# A helical minibinder for a Serinicoccus WXG100 protein

The target is a WXG100 family protein from Serinicoccus, belonging to a group of small helical proteins associated with type VII secretion. Its binding site runs along a face of its helices, where leucines, alanines and aromatic residues are bordered by charged side chains. The binder has 64 residues, arranged as two helices joined by a short loop.

Target sequence: MCDDGTGTHEMVPNPRKERLRTTLTHLAPDLEALRTAFDPAERAMSAGAWTGRPADRFGDGLSARARRLGRAAEQAREQLLEELAAEPEEVRRCETLGGAPFFPLSTPPLGSGG

Starting binder: MSAIEAISEIKEELKELLDQMAKLKGLSPQWNKKLEAILRHFDEFLAFGKEEKEEEEKEKEKKE

Folding the sequences together gives this model.
């Protein structure tokens, strides 16, 4: 990755991995909630709380769509975990130079002269 | 499939289900609010992912 061959041992936490970790923490409850998101609606339909044409149309396939949504949520969570695991815990400092600190002052930005 | 693509598909399916639920006035308003909050979190994630992709593309162009 960093082909300079420099003697620096300075390894820093990978900022991309940190952002993925934070994202997963914020989304995981939502993805988990989707697995049961439509259970109340399915229970109301089963209990006969809704009748009529709009209820019949909504109920036809609600169960299949709810299951598909739950499976998609599980797959998305697994994908996030895979992407998180694929990122190294630490990277060389030279690989993160443009990560968090941007050069907001009048100094030239990294790589803009390149 | 990337996580961004997976979340986008979930968002669209959830929106379609919410649109259909809006035609059923008997459902709890609390439930609709909960699902709408989930949609907002997905929108935030997708917007964030677009910013990362744009930054990567800019860095690749500079390396050339």
């Amino acid at each position: 990755m960093c082909d300079d061959g420099t003697g620096t041992h300075e390894m820093v936490p990978n900022p991309r991995k940190e952002r993925l970790r934070t994202t997963l923490t914020h989304l995981a409850p939502d993805l988990e909630a989707l697995r049961t998101a439509f259970d109340p609606a399915e229970r109301a339909m089963s209990a006969g709380a809704w009748t009529g044409r709009p209820a019949d149309r909504f109920g036809d396939g609600l169960s299949a769509r709810a299951r598909r949504l739950g499976r998609a949520a599980e797959q998305a969570r697994e994908q996030l975990l895979e992407e998180l695991a694929a990122e190294p815990e630490e990277v060389r400092r030279c690989e993160t130079l443009g990560g968090a600190p941007f050069f907001p002052l009048s100094t030239p930005p990294l790589g803009s002269g390149g | 499939m990337s996580a961004i693509e997976a979340i986008s598909e979930i968002k669209e399916e959830l929106k379609e289900l919410l649109d259909q639920m809006a035609k059923l006035k008997g459902l709890s308003p609390q439930w609709n609010k909960k699902l709408e909050a989930i949609l907002r979190h997905f929108d935030e994630f997708l917007a964030f992912g677009k910013e990362e992709k744009e930054e990567e593309e800019k860095e690749k162009e500079k390396k050339e």

All structures here are computed models of the complex, and every outcome is a prediction drawn from them, not a measurement. Each round mutates the reference, meaning the best design so far, and is compared with it.

## The two helices on the target face

Round 1 introduces I7L/E13D/L17F/L27Q, which is predicted to destabilize the complex. In the reference, binder Ile7 rests on target Leu27 and Leu31, binder Glu13 forms salt bridges with target Arg65 and Arg68, and binder Leu17 lies against target Phe38 and Arg65. In the loop, binder Leu27 covers target Ala41 and Trp50. The variant has no reliable pose, so its contacts are unknown. A shorter acid, a bulkier ring or a polar loop residue could each be at fault. The reference is unchanged.

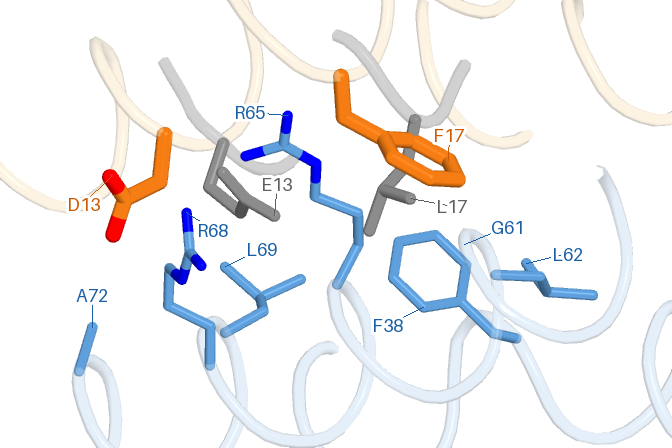
Binder mutations L17F and E13D near target Phe38, Arg65, Arg68 and Leu69, with old side chains in gray, new ones in orange and target residues in blue. Only one of the repeated predictions is pictured each time, with dashes for its possible hydrogen bonds; the description keeps to bonds found in a majority of the models.

In round 2, L24V/F48V is favored by the calculation and becomes the reference. At the end of helix 1, binder Leu24 touches target Trp50, Pro54 and Phe58, while the smaller valine keeps only Trp50. On helix 2, binder position 48 trades target Arg19 for Pro104, and binder Leu27 also slips off target Trp50. These contacts do not explain the gain, though neither mutated position seems to need its larger side chain.

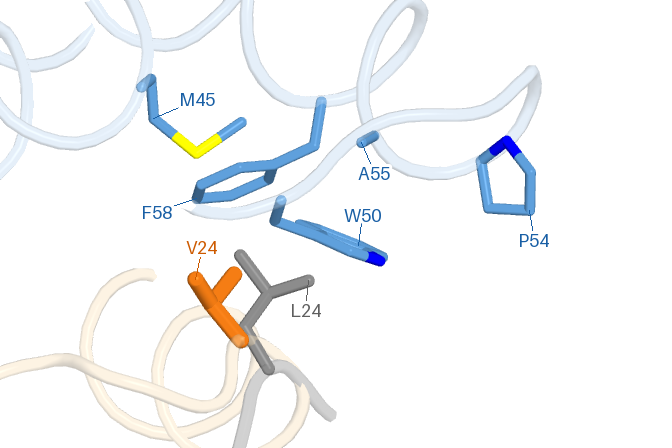
Binder mutation L24V beside target Trp50, Pro54 and Phe58.

With I38L/F45S in round 3, the modelled interaction gets much weaker, and the pair is dropped. Both sit on helix 2, where binder Ile38 leans on target Asp30 and binder Phe45 covers target Thr23 and Leu27. Leucine changes the branching of one side chain, and serine removes most of the other. The variant cannot be placed with confidence, and the two effects cannot be separated.

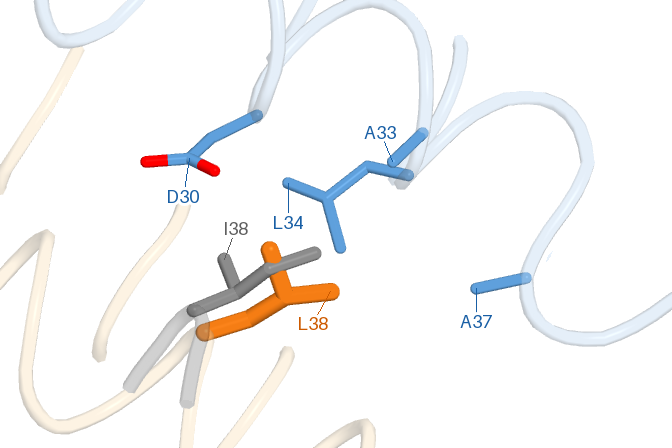
Binder mutation I38L near target Asp30, Ala33 and Leu34.

Round 4 tests E13Y alone and brings a large predicted loss. In this reference, binder Glu13 pairs with target Arg65 and lies across target Leu69. Tyrosine replaces the negative charge with a bulky neutral ring, and no dependable pose remains. The likely lesson is that this arginine-rich edge suits a long, flexible acid, so Glu13 stays.

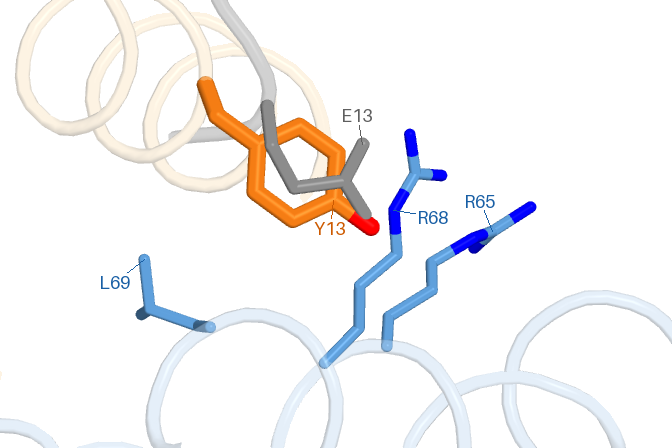
Binder mutation E13Y facing target Arg65, Arg68 and Leu69.

A3I/E13Y/L14N/L17Q, in round 5, is also strongly disfavored and is discarded. Binder Ala3 normally sits against target Leu80, with a backbone hydrogen bond to target Glu83. Binder Leu14 and Leu17 share target Phe38, and making both polar probably spoils that hydrophobic packing. However, the variant's pose is uncertain and E13Y is costly by itself, so little can be concluded about the other mutations.

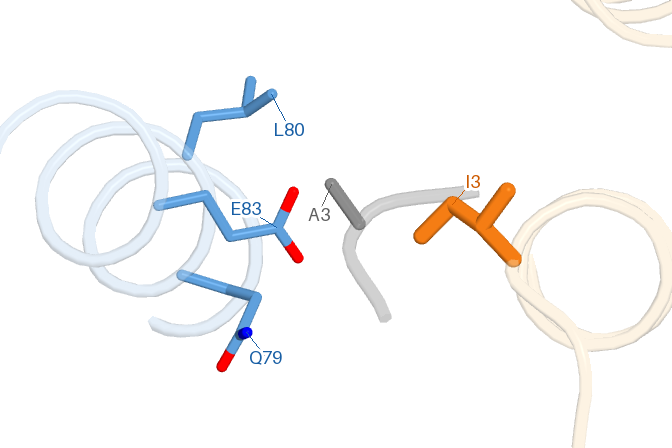
Binder mutation A3I near target Gln79, Leu80 and Glu83, with the variant overlaid on the reference pose.

## The loop, the Asp30 edge and the N-terminus

Round 6 combines G26L/H41R/F45N/E59R for a predicted gain, and all four are carried forward. Binder Gly26 has no lasting target contact, whereas leucine reaches from the loop to target Ala41, Met45 and Phe58. At binder position 41, arginine turns histidine's hydrogen bond with target Asp30 into a salt bridge. Binder Asn45 only grazes target Thr23 and Leu27, which the phenylalanine covered, and binder Arg59 finds no steady partner.

Elsewhere, binder Leu14 and Leu17 pick up target Leu69, while binder Glu16 loses its salt bridge to target Arg65. The added loop packing and the charge pair at target Asp30 are plausible sources of the gain, but neither is tested alone. The ring at binder position 45 appears dispensable in this combination.

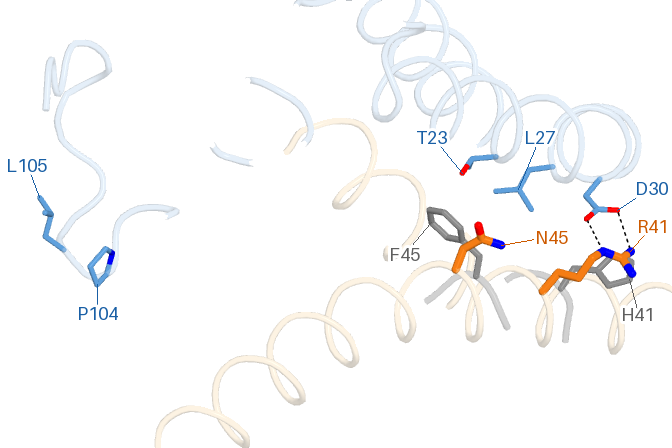
Binder mutations F45N and H41R near target Thr23, Leu27 and Asp30.

L18S in round 7 leaves the predicted interaction about the same. Binder Leu18, on helix 1, just brushes target Phe38, and serine has no regular contact at all. Other contacts shift both ways: binder Glu16 regains target Arg65, for example, while binder Glu13 loses target Arg68. The position seems peripheral to the interface, and the reference keeps leucine.

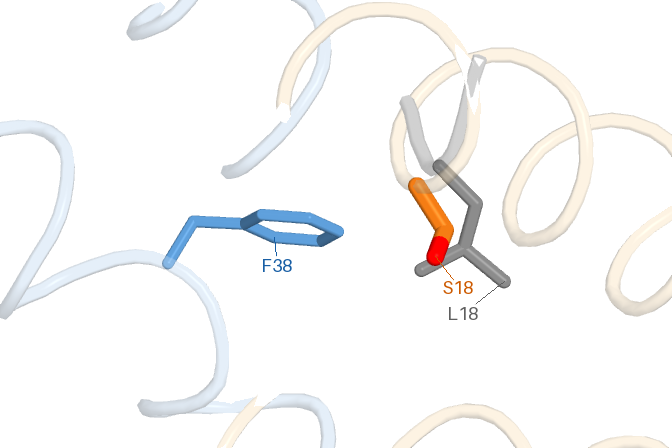
Binder mutation L18S beside target Phe38.

The single mutation of round 8, A3S, is predicted to stabilize the complex and is adopted. Like alanine, binder Ser3 fits against target Gln79 and Leu80 at the start of helix 1. It also hydrogen bonds to target Glu83 through both its backbone and its side chain. A hydroxyl that meets the carboxylate while adding little bulk is a reasonable explanation, although some distant contacts shift too.

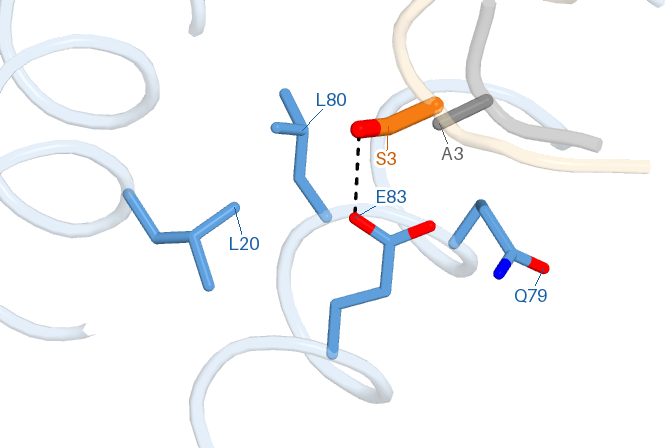
Binder mutation A3S next to target Gln79, Leu80 and Glu83.

## The hydrophobic center and its borders

In round 9, L17W/M21Y/F42W/R59S is expected to hurt badly. In the reference, binder Leu17 and Met21 meet target Phe38, with Met21 also reaching target Phe58. Binder Phe42 sits among target Leu27, Leu31 and Leu34, and binder Arg59 touches target Gly98. The variant yields no trustworthy pose. Enlarging three packed side chains at once may crowd the interface, but no single culprit can be named, and none of the mutations is kept.

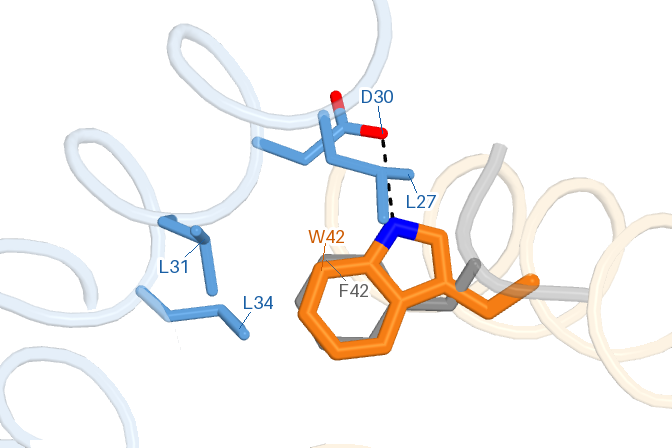
Binder mutation F42W among target Leu27, Asp30, Leu31 and Leu34.

The calculation also weighs heavily against A6D/Q20L/L26F/F42Y in round 10, so the reference stands. Binder Ala6 faces target Ala76, binder Gln20 lies on target Phe58, and binder Leu26 contacts target Met45 and Phe58. Aspartate would bring a charge to a small nonpolar contact, and tyrosine at binder position 42 would bring a hydroxyl toward the target's leucines. Both could be costly, but without a convincing pose these remain inferences.

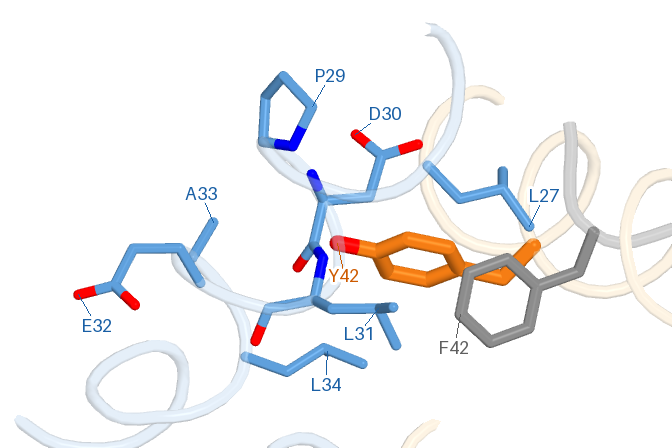
Binder mutation F42Y near target Leu27, Asp30, Leu31 and Leu34, with the variant overlaid on the reference pose.

Round 11 makes one change, G49L, and the modelled interaction gets stronger. Binder Gly49 scarcely reaches target Arg19, while leucine extends from helix 2 to pack against target Thr23. Binder Leu27 also gains target Pro40 and Ala41, although binder Ile7 loses target Leu27. Leucine probably helps by filling unused space, and it may also steady the helix, since glycine is a poor helix former. This variant is the new reference.

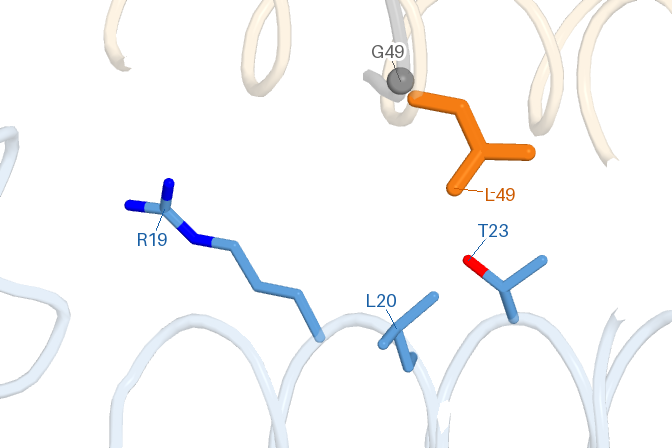
Binder mutation G49L near target Arg19, Leu20 and Thr23.

L27W/N45I gives a predicted loss in round 12 and is set aside. Binder Leu27 packs against target Phe38, Pro40 and Ala41, but the larger tryptophan holds no stable contact with the target. Binder Ile45 keeps asparagine's contacts with target Thr23 and Leu27, yet cannot make its hydrogen bond to target His26. The neighboring binder Leu26 also loses target Phe58. Either the loosened loop or the missing hydrogen bond could account for the result.

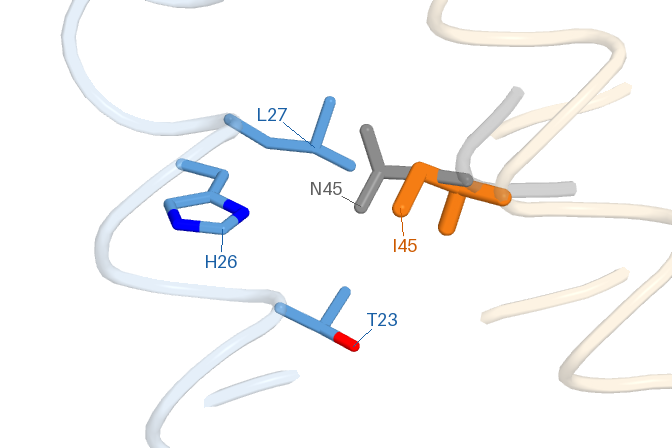
Binder mutation N45I beside target Thr23, His26 and Leu27.

Round 13 brings L14Y/M21L/W31D/I38R, a set that is expected to help and replaces the reference. Binder Tyr14 keeps leucine's contacts with target Leu34 and Phe38 and extends to target Leu69. Binder Leu21 retains target Phe38 and Phe58 and adds target Ala41. On helix 2, binder Arg38 gives up isoleucine's contact with target Leu34 but forms a salt bridge with target Asp30, alongside binder Arg41.

The set also has a cost. Binder Trp31 packs on target Pro40 and hydrogen bonds to the backbone of target Ala37, whereas aspartate only skims the proline. Broader central packing and the new charge pair may outweigh this, though the credit belongs to the set as a whole.

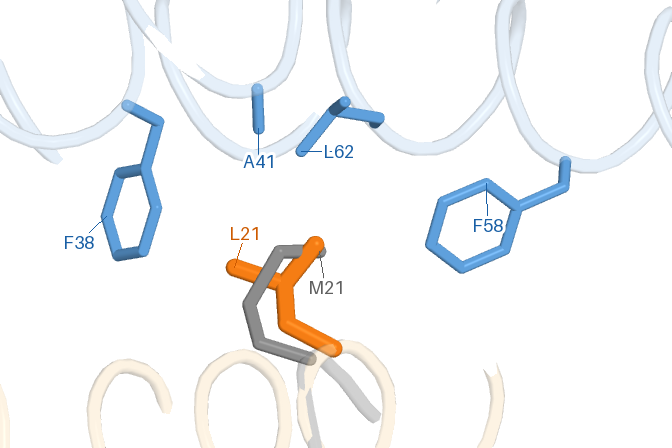
Binder mutation M21L among target Phe38, Ala41 and Phe58.

## The flanks and charged rims

L26M/F42I/E52I/K63R, in round 14, makes no clear difference to the prediction and is not retained. Binder Met26 keeps target Met45 but swaps target Ala41 and Ala44 for Ala49 and Trp50. Binder Ile42 loses phenylalanine's reach to target Leu31 and Leu34. Binder Ile52 gives up a salt bridge with target Arg19 and instead packs along target Arg16, Arg19 and Leu20, while binder Glu51 takes over the bridge. Binder position 63 stays marginal with either residue. Gains and losses may simply cancel.

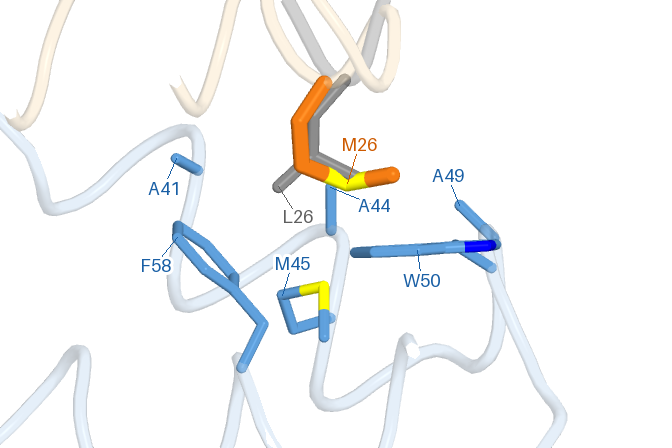
Binder mutation L26M near target Ala41, Met45, Ala49 and Trp50.

N45R is disfavored by the calculation in round 15, and asparagine stays. Binder Arg45 preserves the packing on target Thr23 and Leu27, and it both touches and hydrogen bonds to target His26. The only contact lost is between binder Arg59 and target Gly98, so the contacts do not account for the outcome. Added contacts evidently need not improve the prediction.

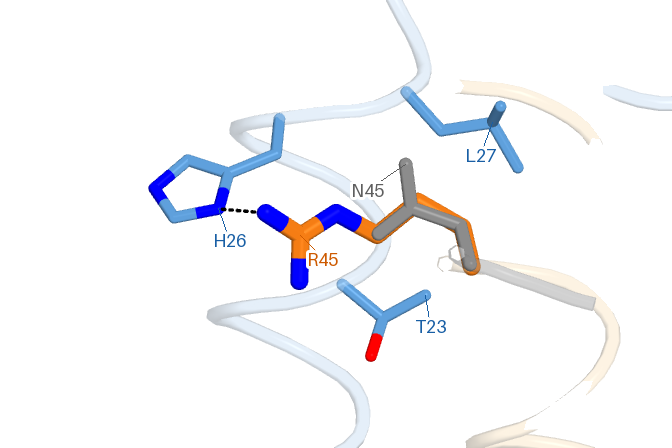
Binder mutation N45R against target Thr23, His26 and Leu27.

Round 16 tries E16D, with a neutral predicted effect. Binder Asp16 forms the same salt bridge with target Arg65 as the glutamate does. This spot on helix 1 appears to accept either length of acid, and the reference keeps Glu16.

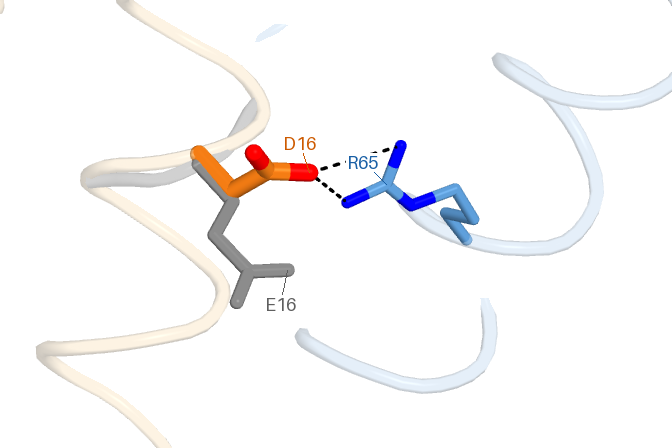
Binder mutation E16D facing target Arg65.

In round 17, S2T/R41Y/F42Y/E56Q is predicted to destabilize the complex severely and is rejected. Binder Tyr41 packs along target His26, Leu27 and Asp30 and hydrogen bonds to the His26 backbone, but the salt bridge with Asp30 is gone. Binder Tyr42 hydrogen bonds to target Asp30 and no longer reaches target Leu31 or Leu34. Binder Thr2 remains peripheral, and binder Gln56 stays on target Arg16 while adding a hydrogen bond to target Glu87.

The new hydrogen bonds apparently fail to repay the lost charge pair and packing. Binder Ile42 gives up the same leucines in the neutral round 14, so that loss alone may not be enough to explain the drop.

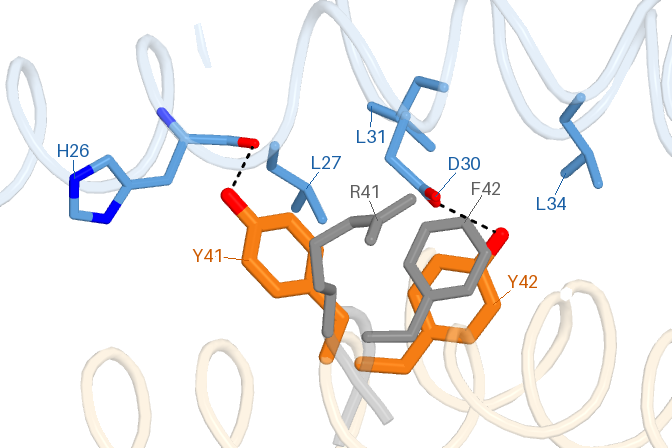
Binder mutations R41Y and F42Y near target His26, Leu27, Asp30, Leu31 and Leu34.

## What the target favors

The best design is the one from round 13, carrying A3S/L14Y/M21L/L24V/G26L/W31D/I38R/H41R/F45N/F48V/G49L/E59R. Its modelled interaction is far stronger than that of the starting binder, and its interface is predicted with confidence.

Final binder: MSSIEAISEIKEEYKELLDQLAKVKLLSPQDNKKLEARLRRFDENLAVLKEEKEEEEKRKEKKE

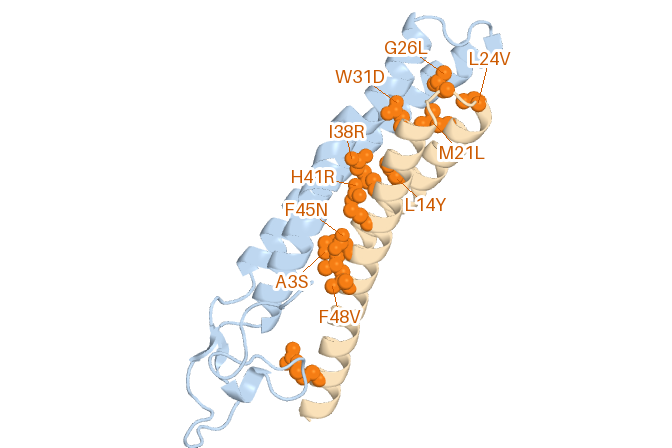
The whole final complex, with the target in pale blue, the binder in pale orange and side chains that differ from the start as orange spheres.

The predictions favor a well-fitted hydrophobic center. Binder Ile10, Tyr14, Leu17, Leu21 and Val24 cover target Leu69, Leu34, Phe38, Phe58 and Trp50. Aliphatic residues at binder positions 26 and 27 extend this surface over target Pro40, Ala41 and Met45, and binder Phe42 meets the cluster of target Leu27, Leu31 and Leu34.

Around that center, the models favor complementary charges: acids at binder positions 13 and 16 for target Arg65 and Arg68, and arginines at binder positions 38 and 41 for target Asp30. The clearest individual gains come from a small hydrogen bond donor at binder position 3, facing target Glu83, and a leucine at binder position 49, against target Thr23.

The predictions argue against tyrosine at binder position 13 and arginine at binder position 45, each disfavored on its own. The evidence is less direct for replacing binder Leu17 or Leu27, or for putting tyrosine or tryptophan at binder position 42. These mutations appear only in combinations, but every such combination is predicted to weaken the complex.